How does a protein hold on to a surface that mixes greasy side chains, charged ones and exposed backbone? The greasy parts favour burial, while polar groups need partners to replace the water they give up. Our target, a beta-lactamase hydrolase domain-containing protein from Stutzerimonas nitrititolerans, offers such a surface across helices, strands and loops. The binder is a nanobody, with three binding loops called CDR1, CDR2 and CDR3.

Target sequence: MDIPIVRHDDAFATTGQLCLHDLDRVVAAGFRSILCNRPDGEGGAEQPGSEALSVRAEQLGLAFAYLPIPSVDVGEDEVRAFARVLELLPKPVLAFCRTGRRSSRLHERYLADFTSYAAPRVQESAC

Starting nanobody: QVQLQESGGGLVQPGGSLRLSCAASGSISSSLVLGWYRQAPGKQREQVATIIAGGSTLYADSVKGRFTISRDNAKNTVYLQMNSLKPEDTAVYYCNAEGFRRGYPPYDSWGQGTQVTVSS

This is the structural model for those sequences.
């Protein structure tokens, strides 16, 4: 409850930085996987390491992947890597970075790049 | 750009153990997927064990509890510890690495395979 979770669809949600003690609540909320998009070391010594989170996740029966994304300006290869990881992870997946913004952008780009029906932009409609 | 070479296959009796190794010609520390697949005669290649980016391992149901995938990044090597082997584990085992590096094309590399035969 301390960290808001934004659900994007039945398979994917995002949140801000998770700490070790949060992982019990992640299980209780029904997630099967955690995706860490925050690069290790970004927040200094106070940031939990992805390896420590991975060990705790394993103890709790959660799958864990580390796919560091340094900025919201995500590239094509990062979106492709996200798509591959999302394919492999048991659903639902909870992804995080510092605030959830990078993880949300990654998913937004994934939906746009891997769907047949992207919504038209306003400029295109004005034609 | 990553070249992979398997070793450690052989003939073993049911209930026995083998450890497969997969040596890589380049760094595997940032690989998106590292894994072992197998192909029995007349069957399609199937996933056996996979390490996905940053650490989680995924296993085929048929090998859970018997096989363990691991890696040693300093040696650029992936391992498959196979215990309690059964005749249905007989196959050619392939090592696979997938990934990308900024400024380089994505890669999806396969080894040549190593034969594992489990016979009574």
């Amino acid at each position: 409850m301390d960290i808001p979770i934004v659900r994007h669809d039945d398979a994917f949600a995002t949140t801000g930085q998770l700490c070790l003690h949060d992982l019990d609540r992640v299980v209780a909320a029904g997630f099967r996987s955690i995706l860490c998009n925050r690069p290790d070391g970004e927040g200094g010594a106070e940031q939990p390491g992805s390896e420590a989170l991975s060990v705790r996740a394993e103890q709790l029966g959660l799958a864990f992947a580390y796919l560091p994304i340094p900025s919201v300006d995500v590239g094509e290869d990062e979106v492709r890597a996200f798509a591959r990881v999302l394919e492999l992870l048991p659903k639902p997946v909870l992804a995080f970075c510092r605030t959830g913004r990078r993880s949300s952008r990654l998913h937004e780009r994934y939906l746009a790049d891997f769907t047949s029906y992207a919504a038209p932009r306003v400029q295109e409609s004005a034609c | 750009q990553v070249q992979l070479q398997e070793s450690g296959g052989g003939l073993v009796q049911p209930g026995g153990s083998l450890r497969l190794s997969c040596a890589a010609s380049g760094s595997i520390s940032s690989s998106l997927v590292l894994g072992w697949y197998r192909q029995a005669p007349g069957k399609q290649r199937e996933q056996v064990a996979t390490i996905i980016a940053g650490g989680s391992t995924l296993y085929a149901d048929s090998v859970k509890g018997r096989f363990t995938i691991s890696r040693d990044n300093a040696k650029n090597t992936v391992y498959l510890q196979m215990n309690s082997l059964k005749p249905e584990d007989t196959a050619v085992y392939y090592c696979n690495a997938e990934g990308f590096r900024r400024g380089y094309p994505p890669y999806d590399s396969w080894g040549q395979g190593t034969q594992v035969t489990v016979s009574s």

All structures and binding outcomes here are computer predictions, and none has been measured. Residues are numbered sequentially along each chain, without an antibody numbering scheme. Every mutation is in the binder, and each variant is compared with the template, the best design so far.

In CDR2, Ser56 lies against the target's Ala63 and Phe64 and hydrogen-bonds to the Phe64 backbone. How does S56G affect the predicted favourability of binding?

Result: It goes down sharply, and no reliable binding arrangement emerges. Glycine removes the side chain and loosens the backbone, either of which could unsettle this loop.

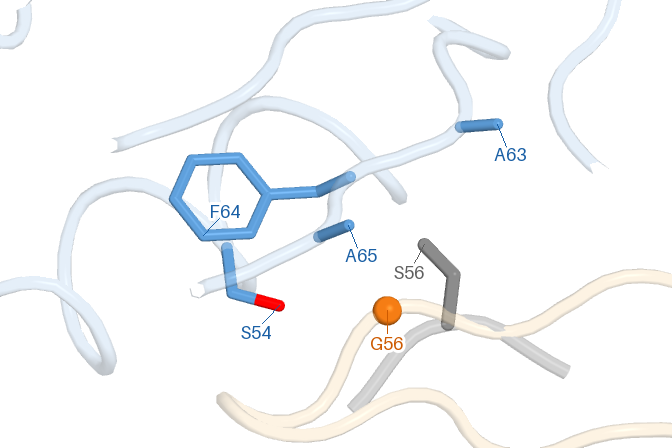
S56G beside target Ser54, Ala63, Phe64 and Ala65, with the old side chain in gray, the new in orange and the target in blue. Only one of the repeated predictions is pictured each time, with dashes for its possible hydrogen bonds; some don't hold up in repeat predictions, and the text doesn't count them.

Val33 in CDR1 rests on target Leu88, and Ser56 on Ala63 and Phe64. Is the variant combining V33I and S56T predicted to lose affinity?

Result: No, it gains predicted affinity and becomes the template. Ile33 touches target Arg84 as well as Leu88, while the binder's Leu32 lets go of Arg84. Thr56 keeps Ala63 and the hydrogen bond. The added carbon may improve packing, but neither mutation can be credited alone.

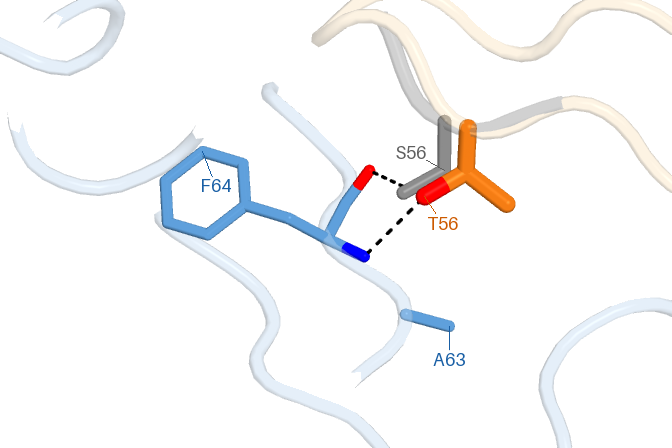
S56T beside target Ala63 and Phe64.

Thr56 now touches target Ala63 and bonds to the Phe64 backbone. Does T56F reduce the modelled affinity?

Result: No, it seems to increase, and Phe56 is carried forward. The residue reaches target Leu89 and Pro90 as well as Ala63, and its backbone hydrogen-bonds to that of Phe64. Covering this nonpolar patch probably outweighs the contact lost between the binder's Ile52 and target Ala65.

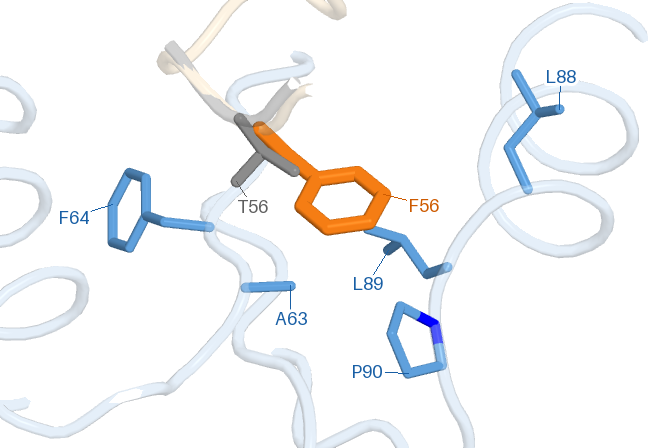
T56F among target Ala63, Phe64, Leu88, Leu89 and Pro90.

Ala53 in CDR2 makes a backbone-to-backbone hydrogen bond with target Tyr66. How would you characterise the outcome of A53I?

Result: Predicted binding is severely impaired. The Tyr66 bond survives, but Phe56 loses its bond to target Phe64. A larger side chain here may keep the loop from lying along the target's strand.

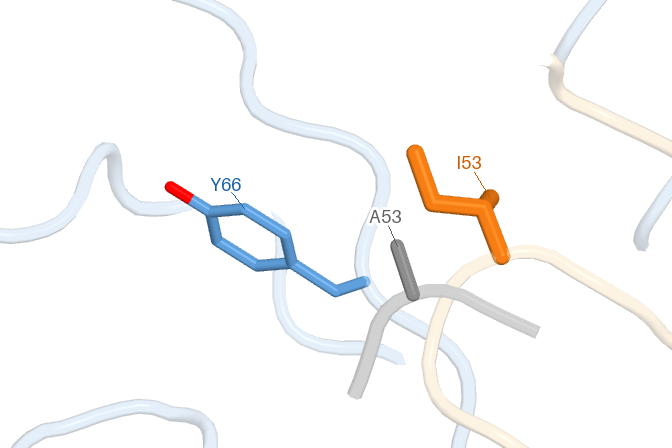
A53I beside target Tyr66.

The backbone of the binder's Gly54 hydrogen-bonds to the target's Ser54, in a helix. Does G54N make a better binder than the template?

Result: No, it is predicted to be far poorer. Asn54 only grazes target Ser54, Glu58 and Phe64. Although the binder's Phe100 picks up target Leu67, the backbone bonds to Tyr66 and Phe64 both vanish. The loop may depend on glycine's small size or conformational freedom.

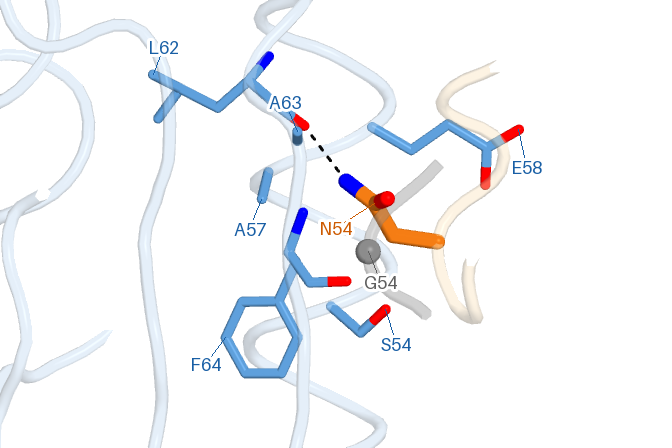
G54N near target Ser54, Glu58 and Phe64, with the old binder overlaid on the new pose.

Leu32 in CDR1 sits on the target's helical Ala81 and Val85, while Phe56 covers Ala63, Leu89 and Pro90. What do L32P and F56P together do to the computed favourability of binding?

Result: It falls steeply, leaving no trustworthy pose. Proline restricts the backbone and lacks an amide hydrogen to donate, and two large hydrophobic side chains disappear. Either mutation could be responsible.

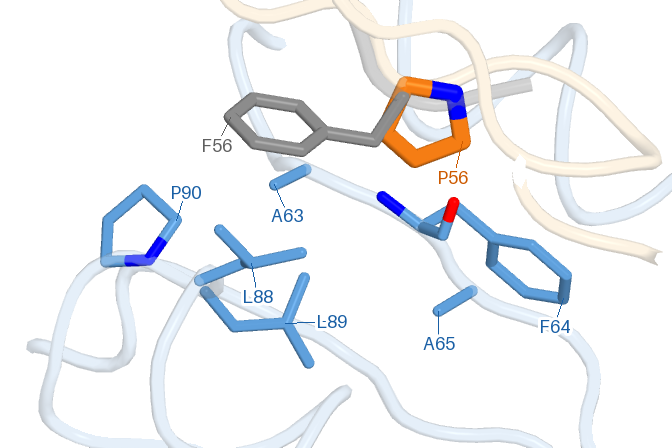
F56P near target Ala63, Phe64, Leu89 and Pro90, with the variant overlaid on the earlier pose.

Arg102 in CDR3 touches target Pro70, bonds to the Asp73 backbone and forms a salt bridge with Glu78. Is the R102S variant expected to lose affinity?

Result: No, predicted affinity rises, and this becomes the template. Ser102 keeps Pro70 and hydrogen-bonds to Glu78. The binder's Leu32 and Phe100 now reach target Leu67, and its Ile52 reaches Val85. The shorter side chain may let the hydrophobic residues settle closer, repaying the lost salt bridge.

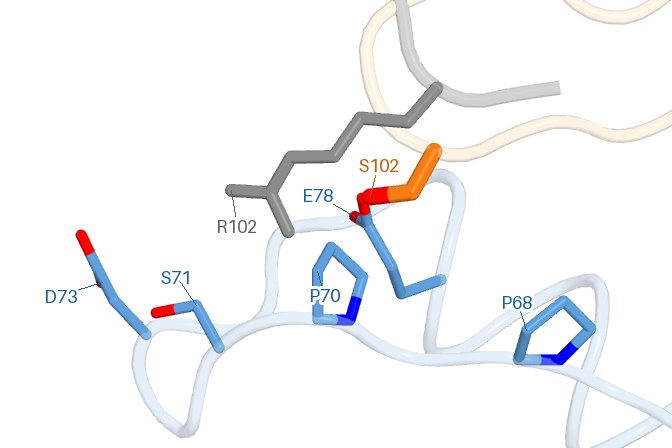
R102S near target Pro70, Asp73 and Glu78.

Phe100 in CDR3 lies across target Leu67, Ile69, Asp77, Glu78 and Ala81. Does F100K reduce the predicted affinity?

Result: Yes, it seems to drop greatly. Lys100 merely brushes Ala81, and the binder's Leu32, Ile52 and Pro106 each lose a contact. Despite the nearby acids, this spot apparently rewards a broad nonpolar surface more than a positive charge.

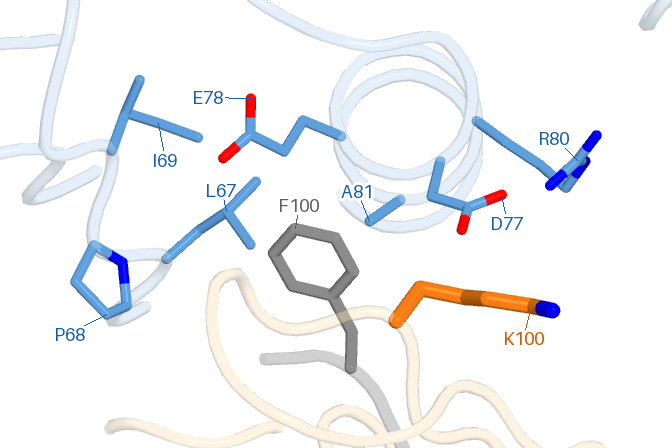
F100K among target Leu67, Ile69, Asp77, Glu78 and Ala81.

Phe56 still covers target Ala63, Leu89 and Pro90 and pairs with the Phe64 backbone. What outcome would you expect from restoring serine with F56S?

Result: Modelled binding is greatly impaired, and the nanobody adopts a different pose. Ser56 touches Pro90 and bonds to the backbone of target Leu88 instead. Serine supported the starting pose, but in this background the ring seems important for holding CDR2 in place.

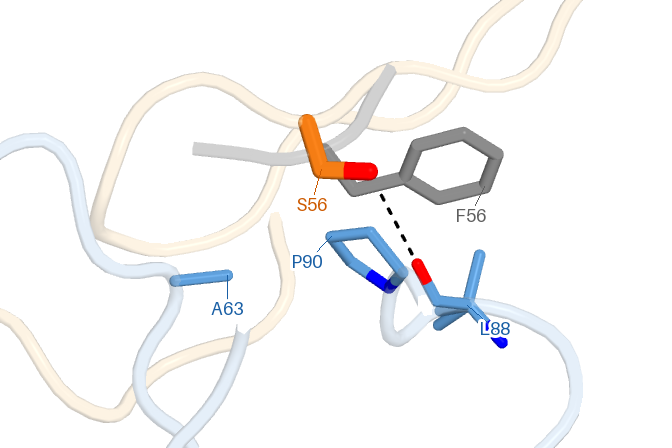
F56S near target Ala63, Leu88 and Pro90, with the old binder overlaid on the new pose.

The binder's Leu58, in CDR2, only skims target Leu88. Is the L58M variant a better binder?

Result: No, the two are predicted to be on par, so Leu58 stays. Met58 sits more fully against Leu88, but the binder's Ile52 loses target Val85. The gain and loss may cancel.

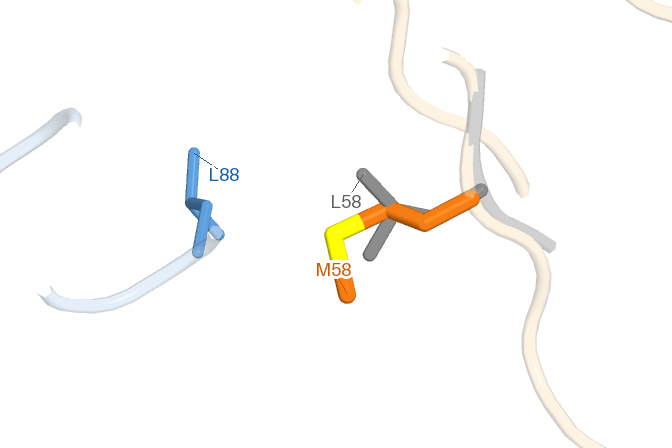
L58M beside target Leu88.

Return to Ala53 and its backbone bond with target Tyr66. How does A53P affect the predicted favourability of binding?

Result: It goes down markedly. The bond persists, but the pose shifts: the binder's Ile52 gains target Leu89, while its Leu32 leaves Leu67, Ala81 and Val85. As with isoleucine, keeping this bond is not enough, which suggests a tight limit on shape here.

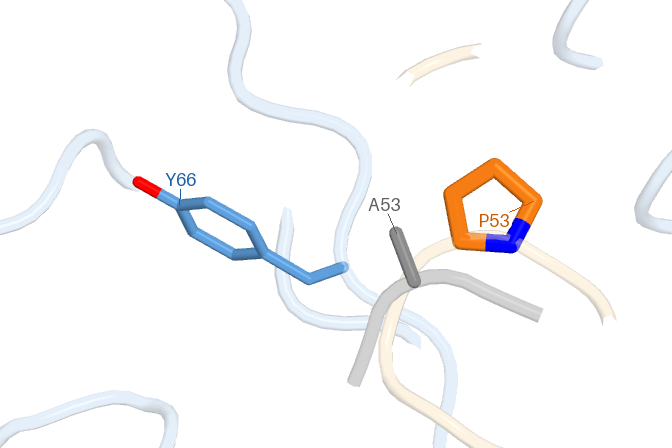
A53P beside target Tyr66.

Phe100 spans the target from Leu67 and Ile69 to the helix, and Ser102 contacts Pro70 and Glu78. Is the variant with F100L and S102H predicted to lose affinity?

Result: Yes, predicted affinity is lost. His102 preserves serine's contacts, but Leu100 retains only Asp77 and Glu78. The binder's Leu58 gains target Leu88, and its Ile52 loses Val85. The missing ring is the likelier cause, though the mutations are not separated.

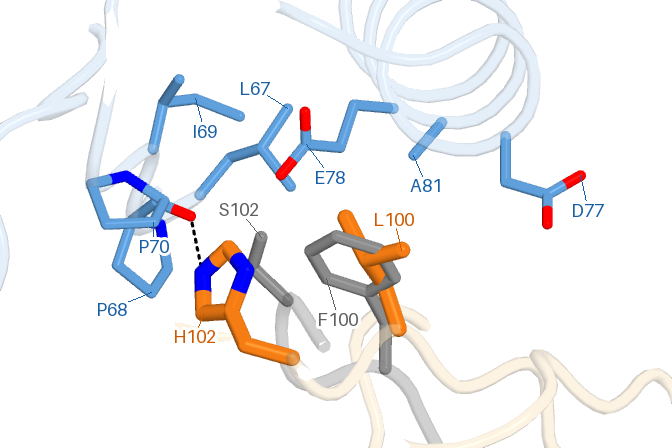
F100L and S102H near target Leu67, Ile69, Pro70, Asp77 and Glu78.

Take Phe100 alone, with the same broad footprint. Does F100I reduce the computed affinity?

Result: Yes, it seems to decrease. Ile100 keeps the target's helical Asp77, Glu78 and Ala81 but misses Leu67 and Ile69. The binder's Ser102 loses its contacts, and its Ile52 leaves Val85. Hydrophobicity alone appears insufficient without the ring's reach.

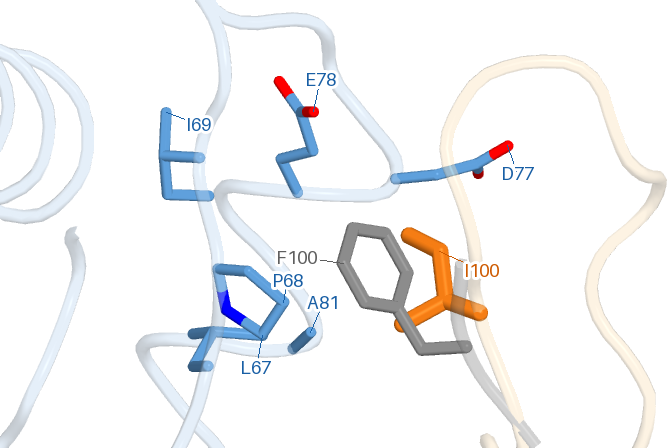
F100I among target Leu67, Ile69, Asp77, Glu78 and Ala81.

Leu32 bridges Leu67 on the target's strand with Ala81 and Val85 on its helix. How would you characterise the outcome of L32V?

Result: Predicted binding is impaired. Val32 touches only Leu67, and the binder's Phe100 loses target Ile69. One carbon shorter, valine probably cannot span the gap.

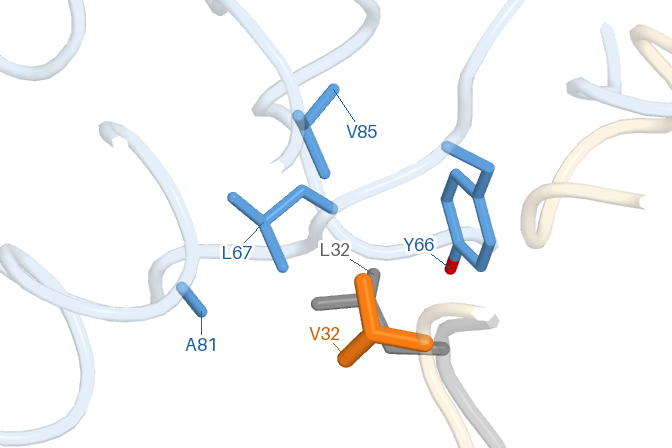
L32V near target Leu67, Ala81 and Val85.

Ile52 in CDR2 nestles against target Val85 and Leu88. Does I52Y make a better binder?

Result: No, it is predicted to be much poorer. Tyr52 contacts Ala63, Leu89 and Pro90 and bonds to the Leu88 backbone. The pose shifts, moving the binder's Phe56 onto target Gly61 and Leu62 and pulling its Leu32 off its partners. Tyrosine seems too large for isoleucine's place and competes for the patch Phe56 occupied.

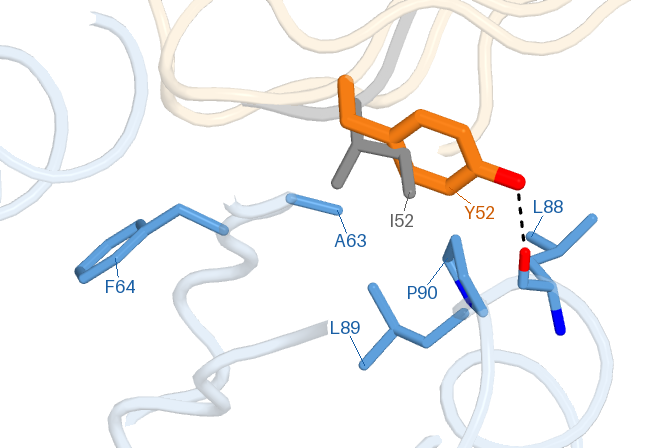
I52Y near target Ala63, Leu88, Leu89 and Pro90, with the old binder overlaid on the new pose.

The binder's Gly54 bonds to target Ser54, and Pro106 in CDR3 rests on target Asp77. What do G54H and P106V together do to the modelled favourability of binding?

Result: It drops sharply, and no dependable pose is found. Given the asparagine result, histidine at 54 is suspect, but losing proline's rigidity could also matter.

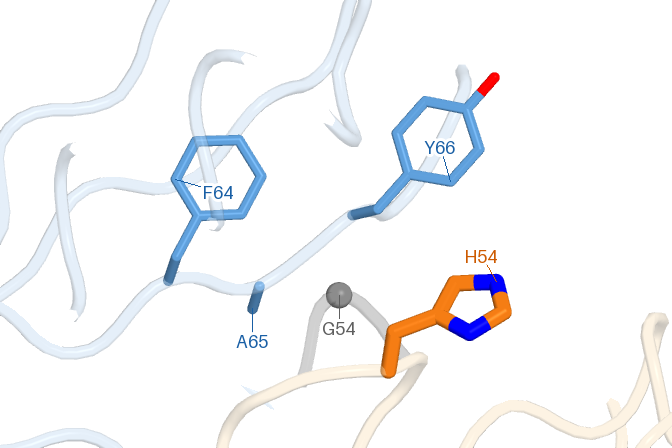
G54H near target Phe64, Ala65 and Tyr66, with the variant overlaid on the earlier pose.

Gly54 and Phe56 tie CDR2 to the target's Ser54 and Phe64, with the ring lying on Ala63, Leu89 and Pro90. Is the variant with G54R and F56P expected to lose affinity?

Result: Yes, the predicted loss is large, and the complex cannot be placed with confidence. Arginine may crowd the loop, and proline may disrupt its backbone pairing, but their effects cannot be told apart.

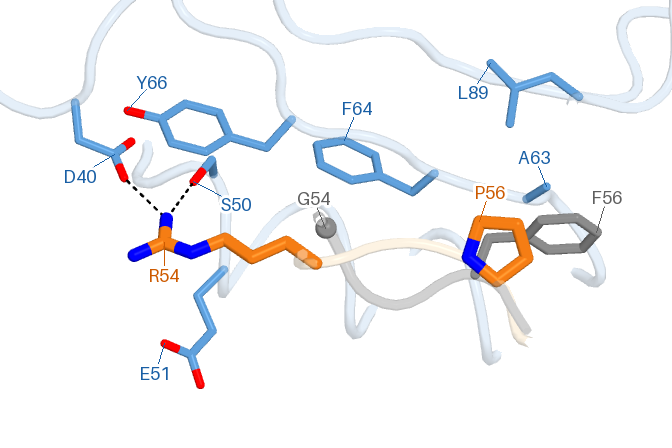
G54R and F56P near target Glu51, Ala63, Phe64, Tyr66 and Leu89.

The best design overall carries V33I, S56F (by way of threonine) and R102S. It is predicted to bind far better than the starting nanobody, with a confidently modelled interface.

Final sequence: QVQLQESGGGLVQPGGSLRLSCAASGSISSSLILGWYRQAPGKQREQVATIIAGGFTLYADSVKGRFTISRDNAKNTVYLQMNSLKPEDTAVYYCNAEGFRSGYPPYDSWGQGTQVTVSS

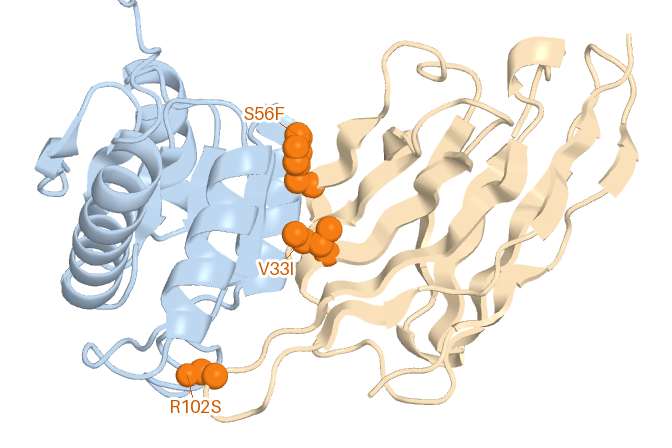
The final complex, with the target in pale blue, the binder in pale orange and the side chains that differ from the start as orange spheres.

So what does this target want? The predictions favour phenylalanine at two binder positions: 56, over the target's Ala63, Leu89 and Pro90, and 100, reaching from Leu67 and Ile69 to the helix. Between them they favour aliphatic side chains of the right length, with Leu32 and Ile52 against target Val85 and its neighbours. Ile33 also fits, though it was never tested alone, and position 58 accepts leucine or methionine.

They also favour a compact Ala53 and Gly54, which seem to let CDR2 pair with the backbone of target Phe64 and Tyr66. At 102, a small hydrogen-bonding serine is preferred to arginine. The binder's Glu98 forms a salt bridge with target Arg84, but its contribution is untested. The predictions argue against added bulk at 52 through 54, proline at 53, a shorter side chain at 32, and giving up either ring, even for a charge that looks complementary.